# Fitting a minibinder to a Variovorax receiver domain

The surface this binder covers is a mostly helical patch on a response regulator receiver domain-containing protein from Variovorax, where alanines, leucines and an isoleucine lie beside polar and charged side chains. All structures and effects on binding here come from a prediction model, not from laboratory measurements.

Target sequence: MSLVTILVEDNQAIRENLLAAMDELTDLDVVATAETAAQAACALDAYSQSWDLAVVDLFLKQGSGLTVLKACQERPPDRHVLVLTNYPTPDIRRRCMDLGADAVFDKSTELEAFFDRCNDYARETSRRRQTQPARAPVMTPRAF

Starting binder, 64 residues: PRRLEDLSPGGRRRYRRELAEIYASLSAENRKAVRRENLRLVLSGPPDYEFAYLEFLQRVARRQ

Predicted structure:
């Protein structure tokens, strides 16, 4: 069972390699990517009836990942928001949690914990949806 | 060491083809290991990380 996922990451090399790693290491279905806070809002709206997980980088060239967190703050408890970002300080981690992020992961030191959390969510979602087959994964996410 | 962007278009195509061929030959466990290493290299590695990644794939393939 695939977890419908939106990825917000503006560095092309990081985005492409993170997508490849998530495909091999997780049961995520990354359906959309965004490079700016405005594009992320558009992607979240486009998938407003179906997204399960948003993976958000805080440091975007245009806009802030904090704006994306604020936009997701009011949501059902089975929709998850994870922050994956460079060198989050304790203050940044606290700010993200106050804005409703489920967790914050450091790209450089916490990638395994991030993948473990994604797979925990995917297993949880699969149990809730056991009575119908998941749709086929999207091979190429829609770029917004 | 070189960067991928320093290769000709033909050189880049050969690099990508060789990666794809090696990757397709790997076990599921080894595919996971090389994806972890690639991401580590992209996030914190040297400017020539693509060639470091190719060398890593070649080592993994030889040992399986």
């Amino acid at each position: 069972m695939s977890l419908v996922t939106i990825l917000v990451e503006d560095n092309q090399a990081i985005r492409e390699n993170l997508l490849a790693a998530m495909d091999e290491l997780t049961d995520l279905d990354v359906v959309a990517t965004a490079e700016t806070a405005a594009q992320a809002a558009c992607a979240l709206d486009a998938y407003s009836q179906s997204w399960d997980l948003a993976v958000v980088d805080l440091f975007l060239k245009q806009g802030s990942g904090l704006t994306v967190l604020k936009a997701c703050q009011e949501r059902p408890p089975d929709r998850h928001v994870l922050v994956l970002t460079n060198y989050p300080t304790p203050d940044i981690r606290r700010r993200c949690m106050d804005l409703g992020a489920d967790a914050v992961f450091d790209k450089s030191t916490e990638l395994e914990a991030f993948f473990d959390r994604c797979n925990d969510y995917a297993r949880e979602t699969s149990r809730r949806r056991q009575t119908q087959p998941a749709r086929a994964p999207v091979m190429t996410p829609r770029a917004f | 060491p070189r960067r991928l962007e320093d290769l000709s278009p033909g050189g880049r195509r050969r690099y990508r083809r060789e990666l794809a061929e090696i990757y397709a030959s790997l076990s599921a466990e080894n595919r996971k290991a090389v994806r972890r290493e690639n991401l580590r290299l992209v996030l914190s590695g040297p400017p020539d990380y693509e060639f470091a990644y190719l060398e890593f794939l070649q080592r993994v393939a030889r040992r399986q």

The binder's second helix makes most of the contacts, running from target Glu24 and Leu25 toward target Ala13 and Ile14. Every replacement is in the binder, and each variant is compared with the template, the best design so far.

## Along the second helix

With methionine in place of both Lys32 and Leu43, binding is predicted to be far poorer. In the template, Lys32 rests against target Leu25, and Leu43 against target Ile14, Lys107 and Leu111. The variant has no reliable placement, and either replacement could be responsible.

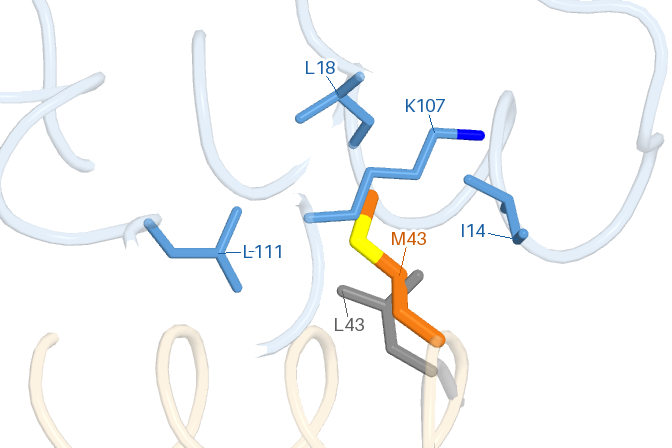
Methionine in place of Leu43 near target Ile14, Lys107 and Leu111, with the old side chain gray, the new one orange and target residues blue. Here and below, any dashes link polar atoms that lie close in one sampled model; some don't hold up in repeat predictions, and the text doesn't count them.

Compared with the template, a binder carrying valine in place of Leu39 and lysine in place of Leu43 shows a large loss of predicted affinity. Leu39 normally reaches target Asn17, Leu18, Leu111 and Phe115. Shortening it while adding a nearby charge may undermine this largely hydrophobic contact.

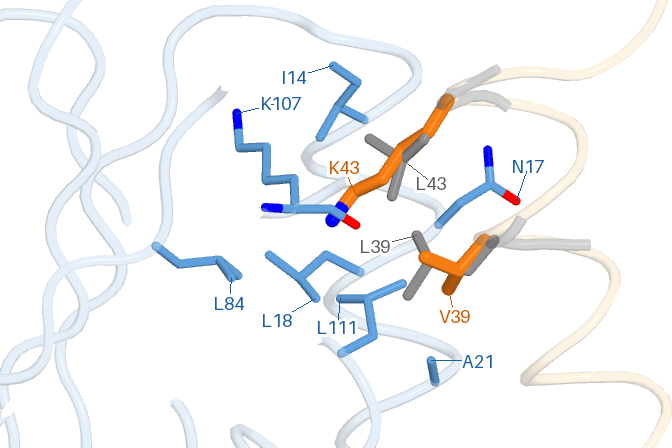
Valine and lysine in place of Leu39 and Leu43, overlaid on the template pose near target Ile14, Leu18 and Leu111.

The variant with tyrosine in place of Arg36 and valine in place of Leu43 is expected to bind less strongly. Tyrosine adds contacts with target Leu111 and Phe115 but gives up arginine's salt bridge to target Glu112, while valine trades target Leu111 for Ser108. Binder Arg31 and Arg35 also lose packing, which a new salt bridge from Arg35 to target Glu24 apparently cannot offset.

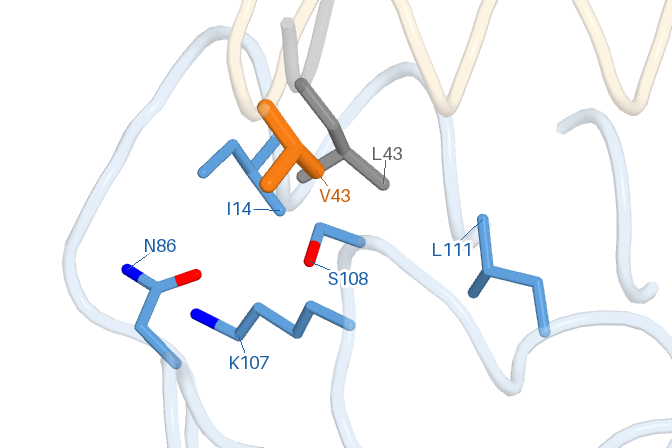
Valine in place of Leu43 near target Ile14, Lys107, Ser108 and Leu111.

In a word, the prediction for glycine in place of Asn30 and arginine in place of Lys32 is worse. The new arginine touches target Glu24 as well as Leu25, and binder Arg31 gains a salt bridge to that glutamate, so contacts don't explain the decline. Position 30 has no steady target contact, but glycine may loosen the helix.

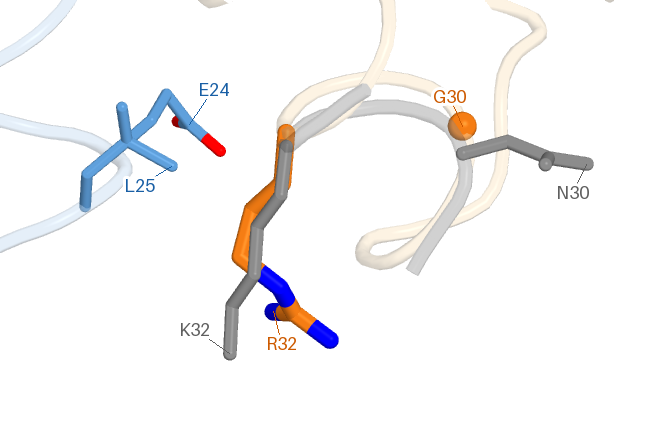
Arginine in place of Lys32 and glycine in place of Asn30, with target Glu24 and Leu25.

## Facing target Asn17 through Leu25

There is reason to expect that lysine in place of Arg31 with methionine in place of Lys32 makes binding much weaker. The original pair lies against target Glu24 and Leu25, respectively. Keeping a positive charge at position 31 is not enough here to preserve a credible complex.

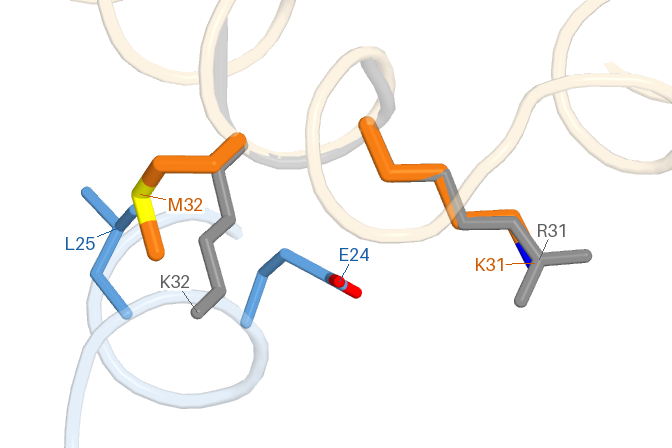
Lysine and methionine in place of Arg31 and Lys32, overlaid on the template pose beside target Glu24 and Leu25.

With isoleucine in place of Arg31 and tryptophan in place of Asn38, modelled binding is far poorer. Asn38 hydrogen-bonds to target Asn17, a spot that may not accommodate a bulky ring. Isoleucine also removes a positive charge beside target Glu24.

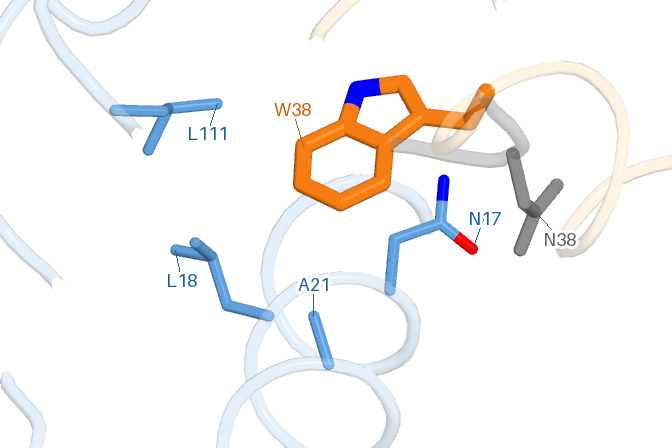
Tryptophan in place of Asn38 near target Asn17, Leu18 and Ala21.

Against the template, phenylalanine in place of Leu39 with asparagine in place of Tyr49 brings a steep loss of computed affinity. Tyr49, on the third helix, only grazes target Ala13. I suspect the rigid ring fits poorly among target Leu18, Leu111 and Phe115, though neither replacement is tested alone.

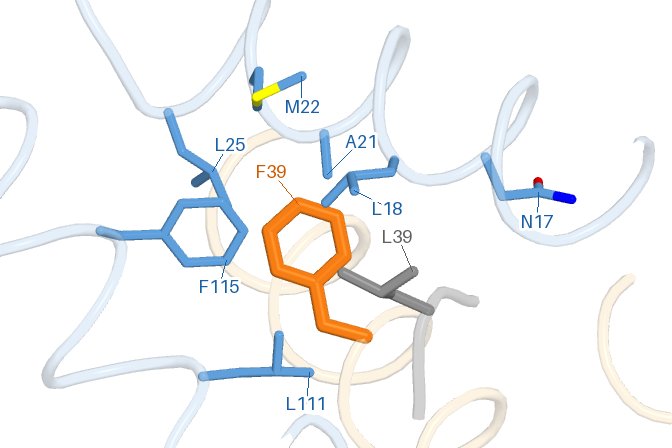
Phenylalanine in place of Leu39, overlaid on the template pose among target Leu18, Leu111 and Phe115.

The variant with isoleucine in place of Arg31 and phenylalanine in place of Arg35 is predicted to bind much less strongly. Both arginines touch target Glu24, and Arg35 also covers target Ala20 and Ala21. Removing both charges may leave the glutamate poorly partnered.

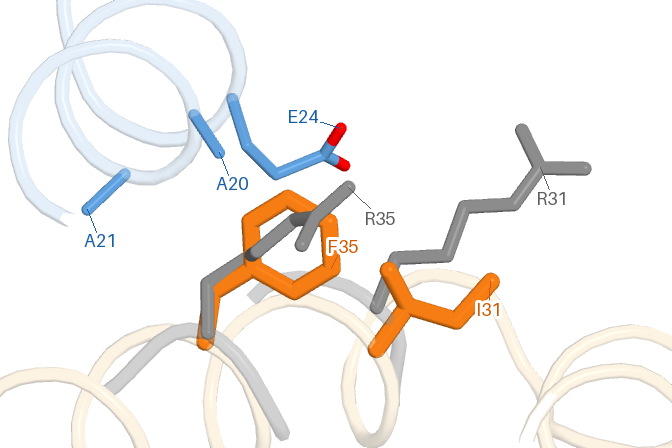
Phenylalanine in place of Arg35 and isoleucine in place of Arg31, with target Ala20, Ala21 and Glu24.

If I had to sum up the prediction for valine in place of Arg35 and serine in place of Asn38, it'd be better. Valine retains the contacts with target Ala20, Ala21 and Glu24 and adds Leu25. Serine keeps the hydrogen bond to target Asn17, and binder Arg31 gains a salt bridge to target Glu24. Compact side chains plausibly sit more snugly against this alanine-bearing helix. This variant becomes the template.

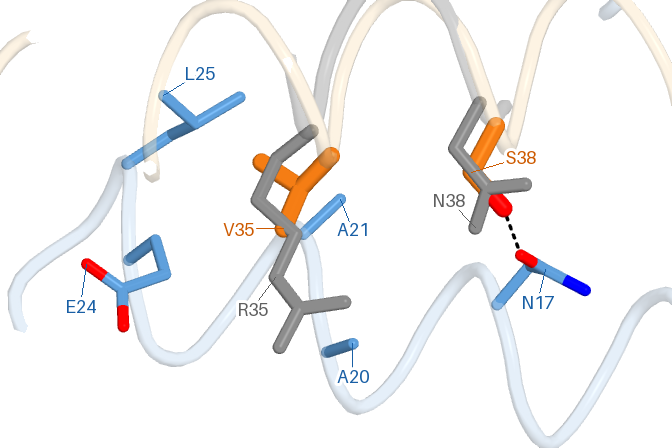
Valine and serine in place of Arg35 and Asn38, with target Asn17, Ala21, Glu24 and Leu25.

## The hydrophobic center and its edges

Expect valine in place of both Lys32 and Leu39 to make binding much weaker. No convincing complex emerges. Valine may be too short to reproduce either lysine's contact with target Leu25 or leucine's reach toward target Leu18 and Leu111.

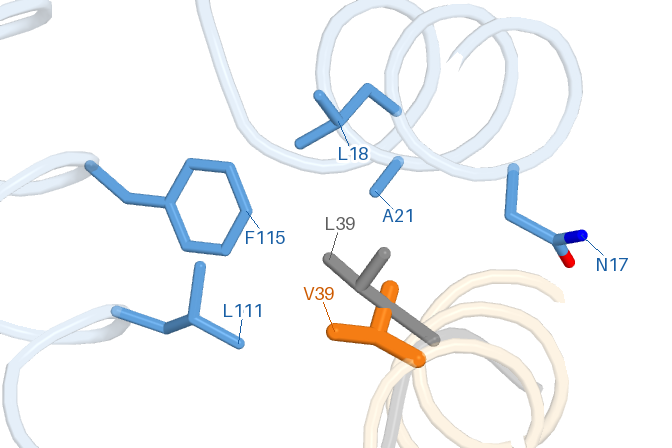
Valine in place of Leu39, overlaid on the template pose near target Leu18, Leu111 and Phe115.

With asparagine in place of Arg36 and histidine in place of Leu39, predicted binding is far poorer. Asparagine cannot replace the salt bridge to target Glu112, and histidine puts a polar ring where leucine meets hydrophobic side chains. Both could contribute.

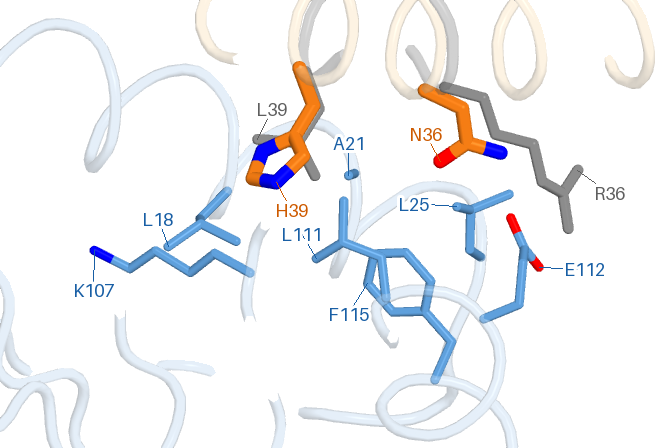
Histidine and asparagine in place of Leu39 and Arg36, overlaid on the template pose near target Leu18, Leu111 and Glu112.

Relative to the template, threonine in place of Lys32 with tyrosine in place of Ser38 shows a large drop in modelled affinity. Threonine offers less reach toward target Leu25. Tyrosine, like tryptophan earlier, may be too large for the hydrogen-bonding spot at target Asn17.

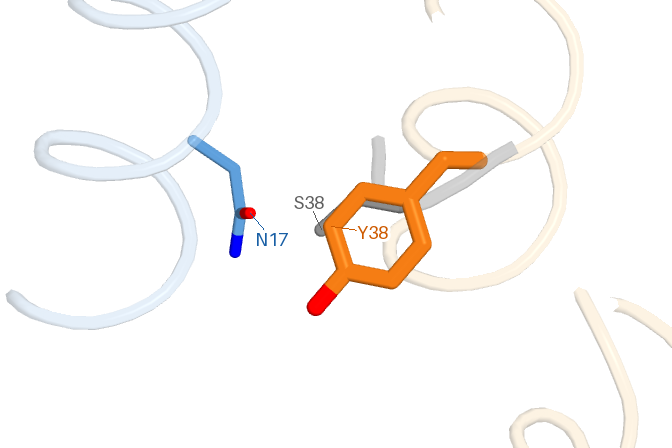
Tyrosine in place of Ser38 beside target Asn17.

The variant with asparagine in place of Arg31 and threonine in place of Leu39 is expected to bind far less strongly. It removes the charge that pairs with target Glu24 and offers target Leu18 and Leu111 a shorter, more polar neighbor, probably weakening two contacts at once.

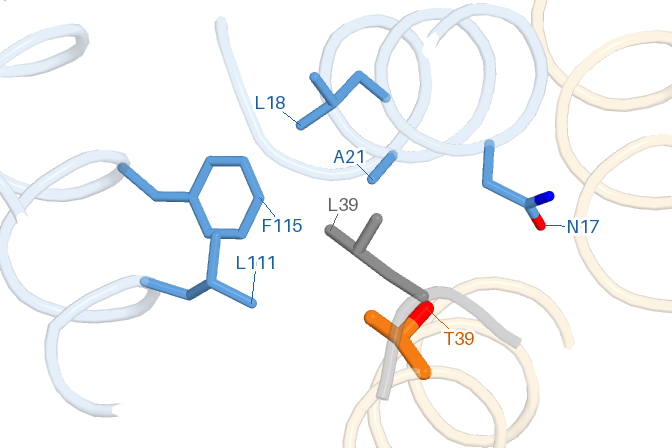
Threonine in place of Leu39, overlaid on the template pose near target Asn17, Leu18 and Leu111.

My short verdict on isoleucine in place of Lys32 and leucine in place of Val42 is much worse, going by the prediction. Val42 nestles against target Ala13, Ile14 and Asn17, where leucine may be too long. Losing lysine beside target Leu25 could equally be the cause.

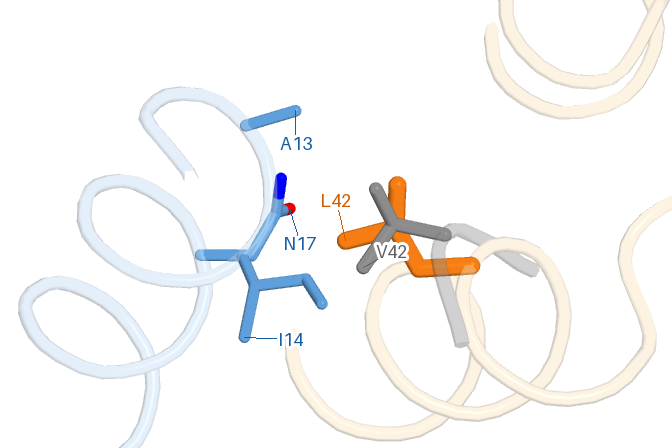
Leucine in place of Val42, overlaid on the template pose against target Ala13, Ile14 and Asn17.

There is reason to expect that histidine in place of Leu19 with methionine in place of Leu39 makes binding stronger. Methionine keeps target Asn17, Leu18 and Leu111 and exchanges Phe115 for Ala21. Its flexible, unbranched chain may follow this surface better than the shorter or ring-bearing alternatives. Position 19, on the first helix, has no steady target contact before or after, though an indirect effect is possible. Both replacements enter the template.

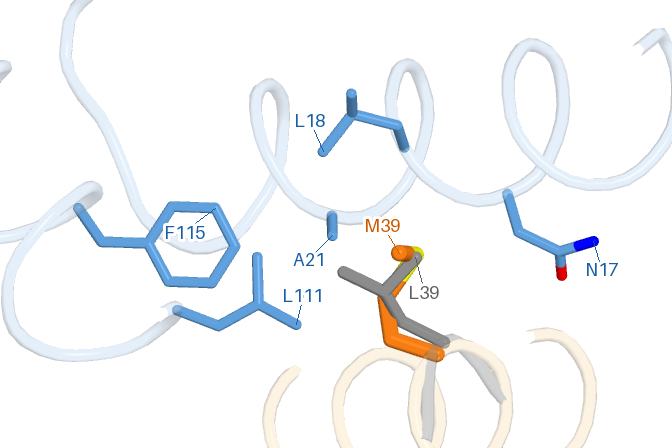
Methionine in place of Leu39 among target Asn17, Leu18, Ala21 and Leu111.

## The rim and beyond

With arginine in place of Ala33 and glutamine in place of Ala52, binding is predicted to be better. These positions, on the second and third helices, make no lasting target contact in either version, so the interface contacts don't explain the gain. The template takes on both.

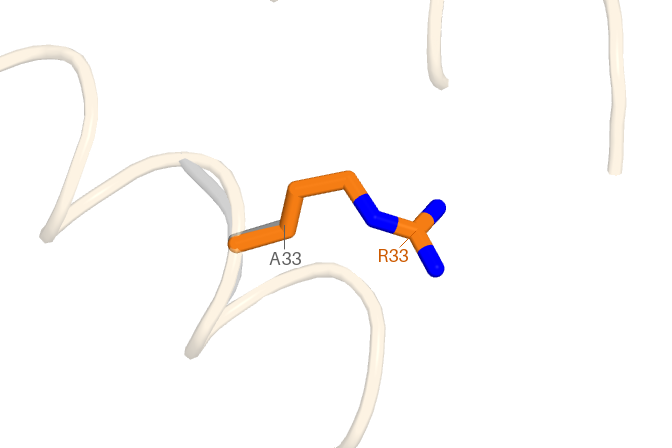
Arginine in place of Ala33, with no target residue close enough to draw.

Compared with that template, the binder carrying leucine in place of Arg31 and tyrosine in place of Lys32 shows a large loss of predicted affinity. Leucine cannot form the salt bridge to target Glu24, and tyrosine may sit awkwardly where slender lysine meets target Leu25.

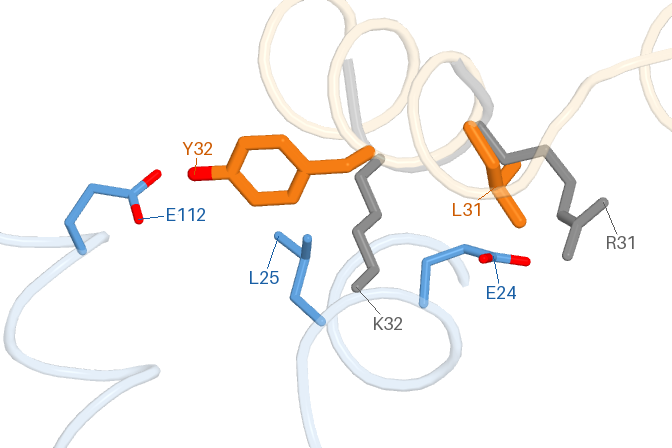
Tyrosine and leucine in place of Lys32 and Arg31, overlaid on the template pose near target Glu24, Leu25 and Glu112.

## The whole interface

The best design carries His19, Arg33, Val35, Ser38, Met39 and Gln52. Its interface is confidently modelled, and it is predicted to bind far better than the starting binder.

Final sequence: PRRLEDLSPGGRRRYRREHAEIYASLSAENRKRVVRESMRLVLSGPPDYEFQYLEFLQRVARRQ

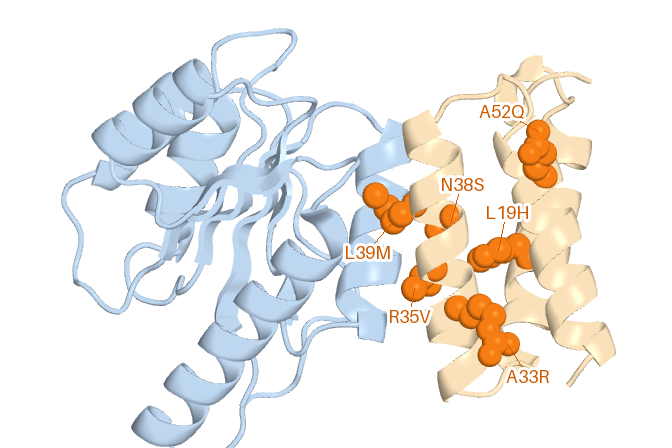
The final complex, with the target pale blue, the binder pale orange and side chains that differ from the start as orange spheres.

Because replacements come in pairs, preferences at single positions are inferences. The predictions favor a helix with an aliphatic center: compact Val35 over target Ala20 and Ala21, flexible Met39 against target Leu18 and Leu111, and Val42 and Leu43 beside target Ile14.

Around that center, they favor small, polar Ser38 for target Asn17, Arg31 and hydrogen-bonding Tyr23 for target Glu24, Lys32 along target Leu25, and Arg36 paired with target Glu112. They disfavor aromatic rings at binder positions 35, 38 and 39, and short or polar side chains at 39. Every variant that replaces Arg31, Lys32, Arg36, Val42 or Leu43 is predicted to bind more weakly, which argues for leaving those in place.